# Tuning a nanobody against a Vagococcus ribonuclease HI

The starting design is a 118-residue nanobody that sits along an exposed strand of a ribonuclease HI family protein from Vagococcus. Its structures, and every effect on binding described here, come from computation rather than measurement.

The target: MLKIYIDASTKGNPGPSGLGLLYIIDDQQVQMALPASVMSNHEAEFLALQTALEFAIEKNWHHQTTYVYSDSKVVVQTIDKQYTHNKIFKPYLIKIEHLLQKFPIIFIQWLPEAKNKGADNLARQGLAKKLKQKELL

The starting nanobody: QVQLVESGGGLVQPGGSLRLSCVDSRSISSSYVKNWYRQAPGKERELVAALFRGGNTYYADSVKGRFTISRDNAKNTVYLQMRDLKPEDTAVYYCNLRRVVINSDGPWGQGTQVTVSS

Folding the sequences together gives this model.
Amino acid sequence: MLKIYIDASTKGNPGPSGLGLLYIIDDQQVQMALPASVMSNHEAEFLALQTALEFAIEKNWHHQTTYVYSDSKVVVQTIDKQYTHNKIFKPYLIKIEHLLQKFPIIFIQWLPEAKNKGADNLARQGLAKKLKQKELL
Amino acid sequence: QVQLVESGGGLVQPGGSLRLSCVDSRSISSSYVKNWYRQAPGKERELVAALFRGGNTYYADSVKGRFTISRDNAKNTVYLQMRDLKPEDTAVYYCNLRRVVINSDGPWGQGTQVTVSS
Repeated sequence: MLKIYIDASTKGNPGPSGLGLLYIIDDQQVQMALPASVMSNHEAEFLALQTALEFAIEKNWHHQTTYVYSDSKVVVQTIDKQYTHNKIFKPYLIKIEHLLQKFPIIFIQWLPEAKNKGADNLARQGLAKKLKQKELL
Repeated sequence: QVQLVESGGGLVQPGGSLRLSCVDSRSISSSYVKNWYRQAPGKERELVAALFRGGNTYYADSVKGRFTISRDNAKNTVYLQMRDLKPEDTAVYYCNLRRVVINSDGPWGQGTQVTVSS
């Protein structure tokens, strides 16, 4: 069983962003804190989901029952509806739908922010990495 | 807009069998996942079974070995074959197509009532 917790953190809106990806694979955790470019907080949540699915496929972890958890209602509802009018979100939705098809068994579930602290902490670390990169330039 | 029609429910004795049907006005052959949910009085709707496009299946622990999800793409129909039915299987059963999101807000059909009573 694979569990994936995702979150994003953005300074401003739009602003520099960070992605938090927490993978629980049997008894092991894989933690990723990734810097991301300037974007809105909602776009960053879509990017977190897309990136999480891409990495799981790259690692060949996707051949087991997979649960993805997000505290973004916008992301979860957009995936549920299978459409969006937002021109920024539509390319993410199309890509995410193709990625989902590569998982033999996958489910997506919303959870409250208070139950997503691990991914939130990683997203903040990803944002800190982005802000540090700007300082060194 | 999606119209989902569930049928095949009824009253059955413990140990009995029923086959539920779900018909969608759209073609189901391109549907990524086909799901059955159930909701007992006073309880949350729960995922019972799922059939993914690659043929992989998911079953809740409470129904494993007793329920089988299947499809007939030519008829745009998804089935739930229920065997060895128990009183705790009493619920309204709903189908949900194309959705990987658990506890979706809808739309949901009217469902089909299954009652297991001696």

Numbering is sequential along each chain, not by an antibody scheme. The nanobody's CDR3 pairs its backbone with target I108 through V100 and I102, while R99 and S104 make polar contacts with D80 on a target helix. In CDR2, F52 lies across the target stretch from P104 to F107, and Y58 meets F107. From CDR1, Y32 reaches target L100 and Q101.

Each new design mutates the working design, the best one so far.

## Y32P + S104Y

Would Y32P + S104Y beat the starting design at binding? Probably not: it is predicted to fall short.

Y32 hydrogen-bonds to the backbone of target L100 and F103, which proline cannot do, and P32 rests against target Q82 instead. Y104 leans on target D80 without serine's hydrogen bond, and binder R98 takes over the D80 salt bridge from R99. Either mutation could be responsible, and neither is kept.

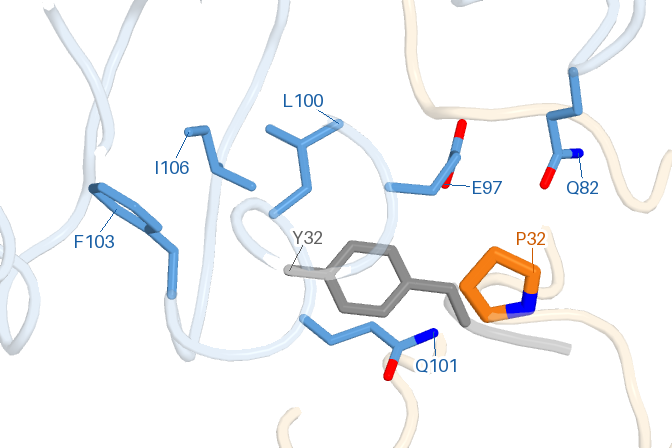
Y32P near target Q82, L100, Q101 and F103, with the old side chain gray, the new one orange and target residues blue. These views use one predicted model apiece and draw its polar contacts as dashes; the text counts only contacts that most of the models share.

## Y58F + R99G

Does Y58F + R99G outperform the starting design? Yes, it is predicted to bind better.

F58 still meets target F107, so that contact needs no hydroxyl. G99 gives up the salt bridge to target D80 and only grazes Q82. Meanwhile, binder V100 gains target I106 and binder D105 forms a backbone hydrogen bond with D80, though Y32 loses some packing. Glycine may let CDR3 settle more closely, but the mutations share the credit. This becomes the working design.

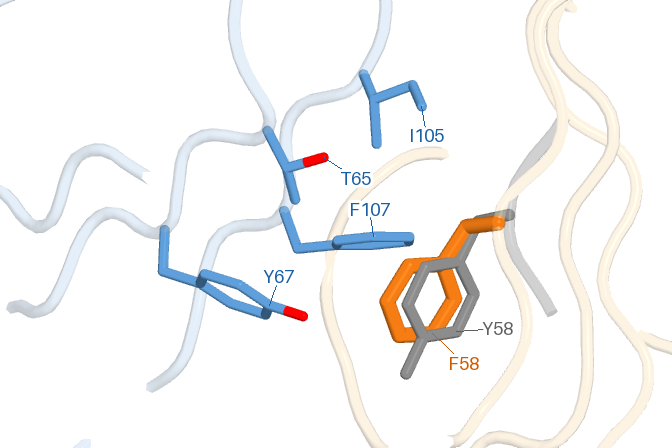
Y58F beside target T65, Y67, I105 and F107.

## F52L + N56E

Is F52L + N56E a downgrade from the working design? Yes, a large predicted downgrade.

Both CDR2 residues originally touch target P104 and I105. Leucine removes an aromatic face, and glutamate brings charge to a largely nonpolar patch. The variant has no reliable modelled placement, so there are no new contacts to read.

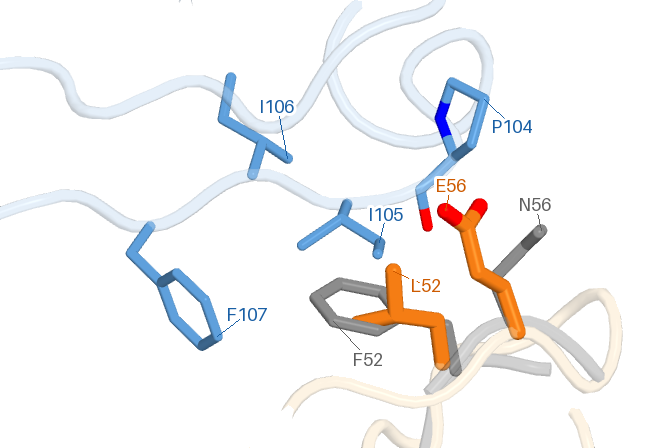
F52L + N56E laid onto the earlier design's pose, beside target P104 to F107.

## F52T + R98M

If built, would F52T + R98M bind better than the working design? Probably not: the prediction falls far short.

Again, how it docks is uncertain. Threonine is probably too small to cover target P104 to F107. Binder R98 bonds to target Q82 through its backbone, which methionine could also do, but this pairing cannot separate the two effects.

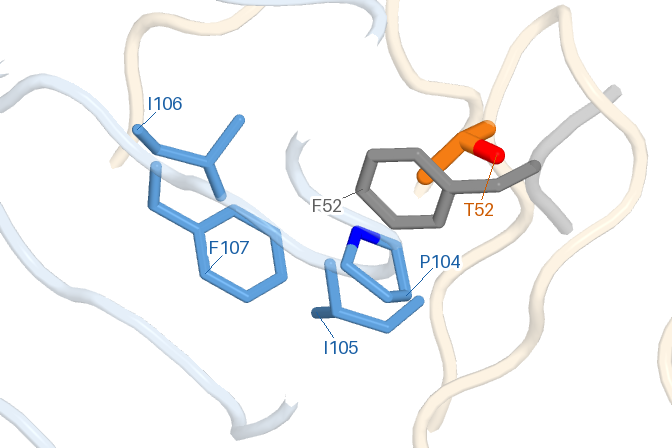
F52T beside target P104, I105, I106 and F107.

## Y32F

Does Y32F improve on the working design's binding? No, they are predicted to perform alike.

Removing the hydroxyl ends the hydrogen bonds to the backbone of target L100 and F103, while the ring keeps Q101 and adds contact with L100. Those bonds seem dispensable, or the packing offsets them. Y32 stays.

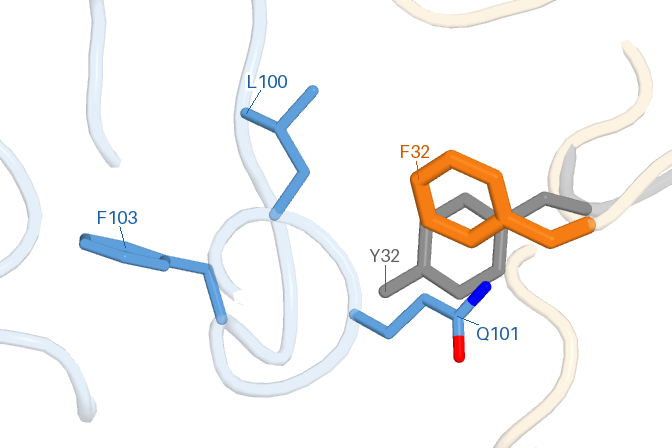
Y32F beside target L100, Q101 and F103.

## F52W

Should F52W count as a step down? Yes, a steep one in predicted binding.

Tryptophan still reaches target I105, I106 and F107 but loses P104, and binder Y32 loses its bond to the backbone of target F103. The larger ring may fit poorly enough to shift its neighbors.

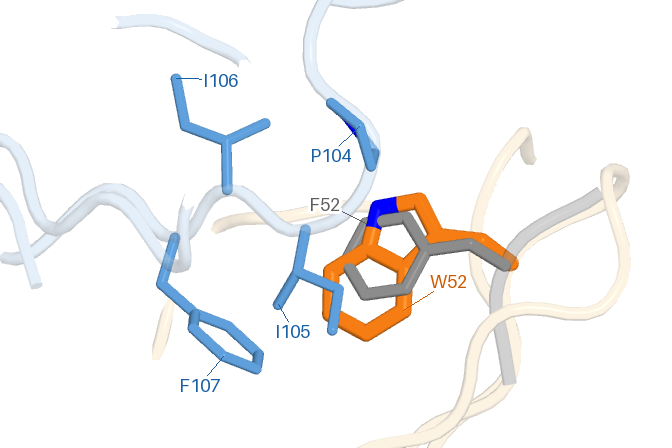
F52W beside target P104, I105, I106 and F107.

## F52Y

Would F52Y bind more tightly than the working design? Probably not: it is predicted to trail by a wide margin.

Tyrosine gains a hydrogen bond to the backbone of target I106 but loses contact with F107. Accommodating the hydroxyl plausibly pulls the ring out of position, at a cost the new bond does not repay.

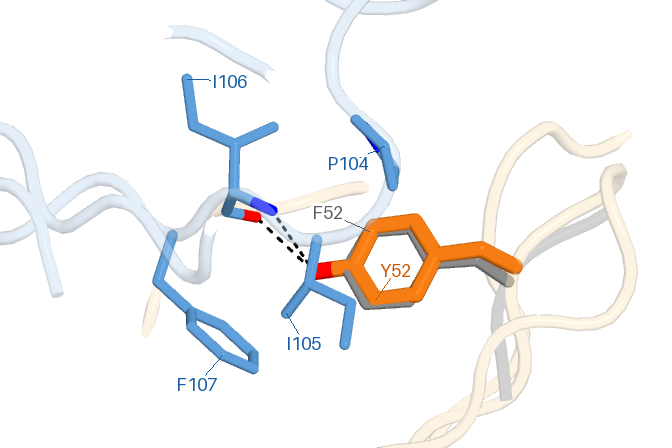
F52Y beside target P104, I105, I106 and F107.

## F58L

Does F58L outperform the working design? No, it underperforms in the prediction.

Leucine keeps target F107 and adds I105, while binder N56 loses target P104. Tyrosine and phenylalanine both serve at this position, suggesting that a flat ring suits F107 better than a branched side chain. F58 stays.

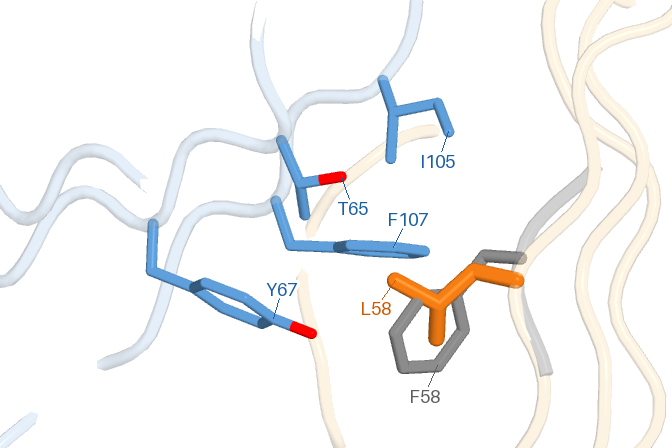
F58L beside target T65, Y67, I105 and F107.

## F52D

Is F52D a downgrade? Yes, and the predicted loss is large.

The model finds no convincing way to seat this variant. Aspartate removes the ring covering target P104 to F107, and burying its charge against those nonpolar side chains would likely be costly.

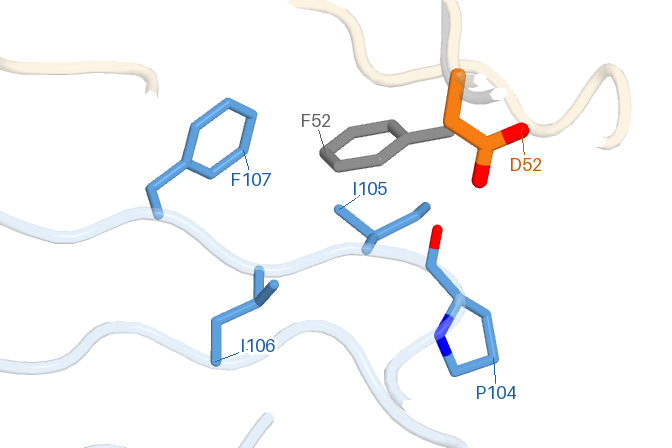
F52D laid onto the earlier design's pose, beside target P104 to F107.

## F52Y + R53N

Could F52Y + R53N beat the working design? Probably not: its computed binding is far poorer.

Y52 again trades contact with target F107 for a bond to the I106 backbone. Binder R53 only brushes target Q101, and N53 has no consistent partner. F52Y alone produces a large drop, and R53N does not rescue it.

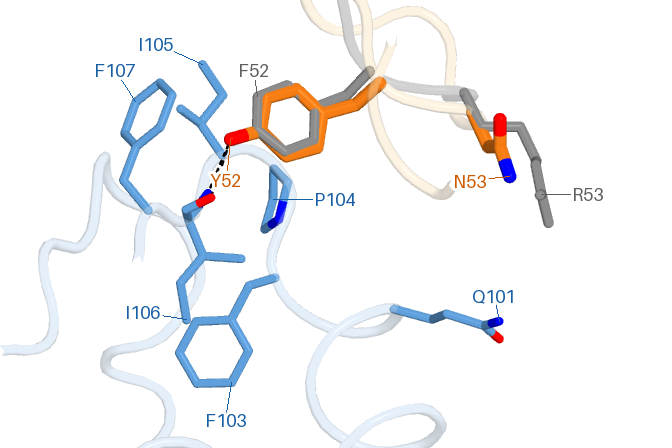
F52Y + R53N near target Q101 and F103 to F107.

## Y32W

Does Y32W bind better than the working design? No, the two are predicted to be about even.

Tryptophan drops tyrosine's hydrogen bonds and spreads over target E97, L100 and Q101. With three aromatics performing similarly, this position appears tolerant of ring size. Y32 is retained.

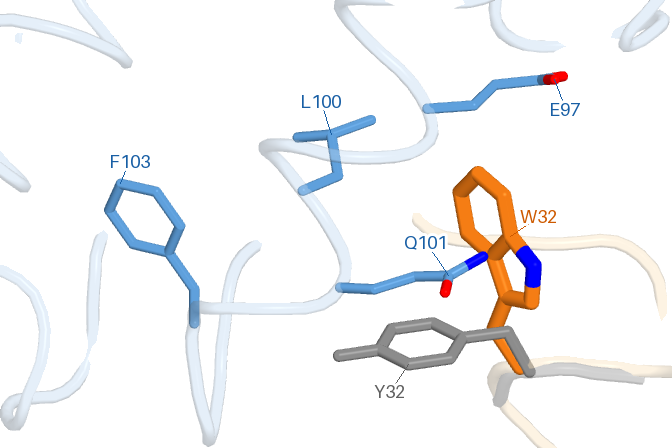
Y32W beside target E97, L100, Q101 and F103.

## F52L

Is F52L on its own a step backward? Yes, a large one by prediction.

Even with binder N56 intact, the variant cannot be placed with confidence, so leucine alone is enough to account for the earlier double mutant's result. Being hydrophobic seems insufficient here: target P104 to F107 apparently needs phenylalanine's shape.

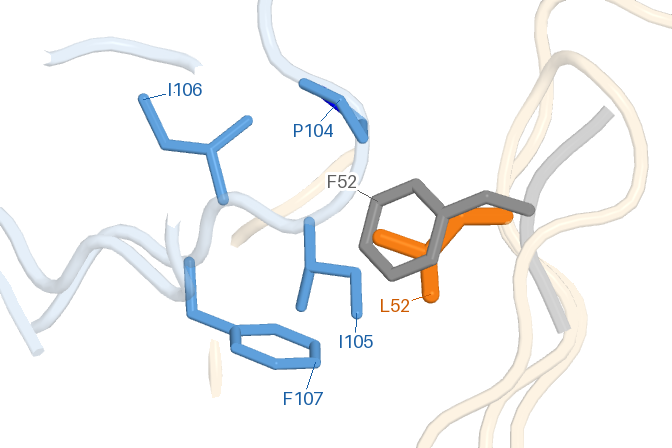
F52L beside target P104, I105, I106 and F107.

## R98Y + G99R

Would R98Y + G99R outdo the working design? Probably not: it is expected to bind much less well.

Y98 keeps the backbone bond to target Q82, and R99 restores the salt bridge with target D80. Yet binder V100 loses target I106, and binder V101 loses target I79. The loop may be trading hydrophobic fit for polar contacts, though the tyrosine's share is unknown.

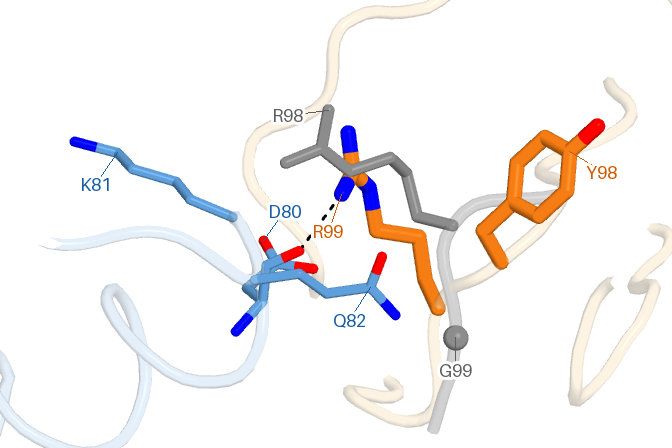
R98Y + G99R beside target D80, K81 and Q82.

## G99S + S104D

Does G99S + S104D outperform the working design? No, it is modelled as the weaker binder.

S99 gains a hydrogen bond to target D80, and binder R98 forms a salt bridge there. But D104 loses serine's bond to D80, perhaps because like charges repel. The backbone bonds from binder R98 and D105 disappear too, as does binder I102's contact with target Y67. Neither mutation can be singled out, and both are dropped.

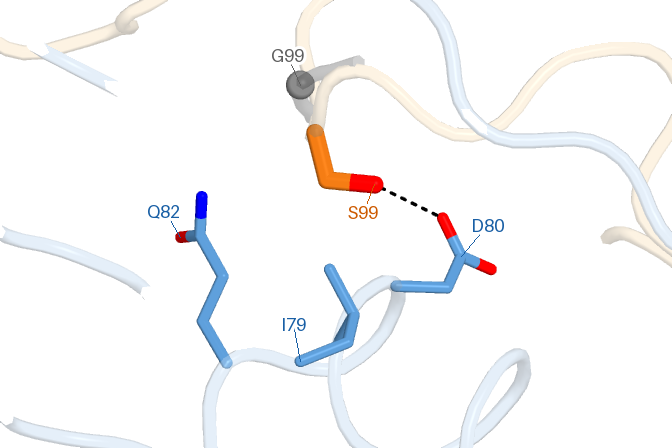
G99S beside target I79, D80 and Q82.

## S104G

Is S104G a downgrade from the working design? No, it is a predicted upgrade.

Glycine gives up serine's hydrogen bond to target D80 and makes only glancing contact, so the contacts do not explain the gain. Extra backbone freedom or less crowding may help CDR3 fit. The mutation is kept.

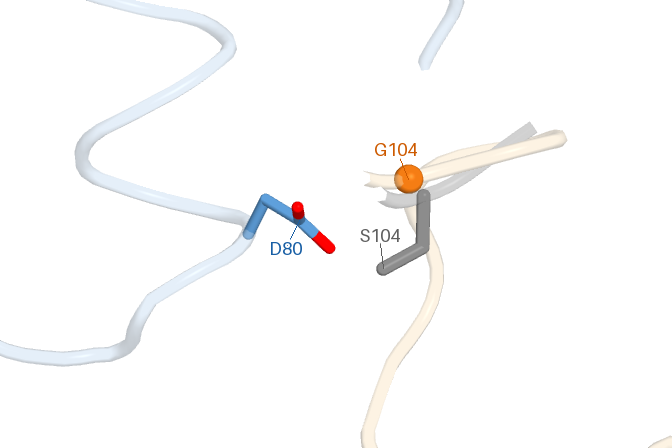
S104G beside target D80.

## What this target wants

The best design is Y58F + R99G + S104G. It has a confidently modelled interface and is predicted to bind far better than the start.

Its sequence: QVQLVESGGGLVQPGGSLRLSCVDSRSISSSYVKNWYRQAPGKERELVAALFRGGNTFYADSVKGRFTISRDNAKNTVYLQMRDLKPEDTAVYYCNLRGVVINGDGPWGQGTQVTVSS

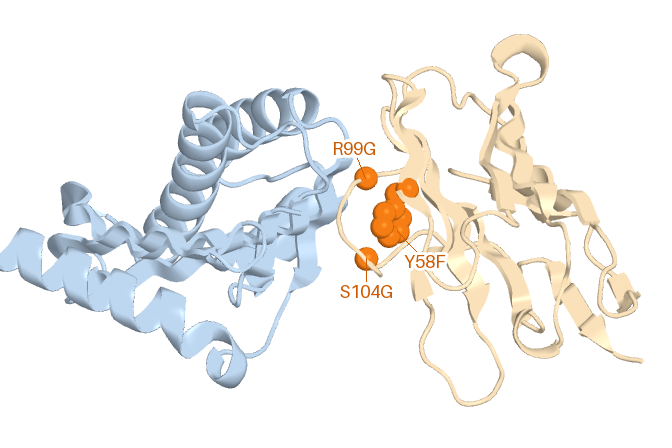
The final complex, with the target pale blue, the nanobody pale orange and the side chains that differ from the start as orange spheres.

The predictions favor a hydrophobic grip on target P104 to I108. Above all, they favor phenylalanine at binder position 52, where every replacement tried, whether smaller, larger, polar or charged, fares far worse. Position 58 prefers an aromatic ring against target F107, which binder L47 and A50 also touch. Position 32 accepts any of the three aromatics tried and is not among the final design's main contacts.

In CDR3, binder V100 and I102 pair with the backbone of target I108, and V101 nestles against target V76, I79 and D80. These positions were never mutated, so the case for their nonpolar side chains rests on the structure alone.

Around target D80, the predictions favor glycine at binder positions 99 and 104, with the clearest evidence at 104. They argue against chasing salt bridges or hydrogen bonds at the expense of packing, and suggest caution about adding negative charge where binder D105 already sits close to D80.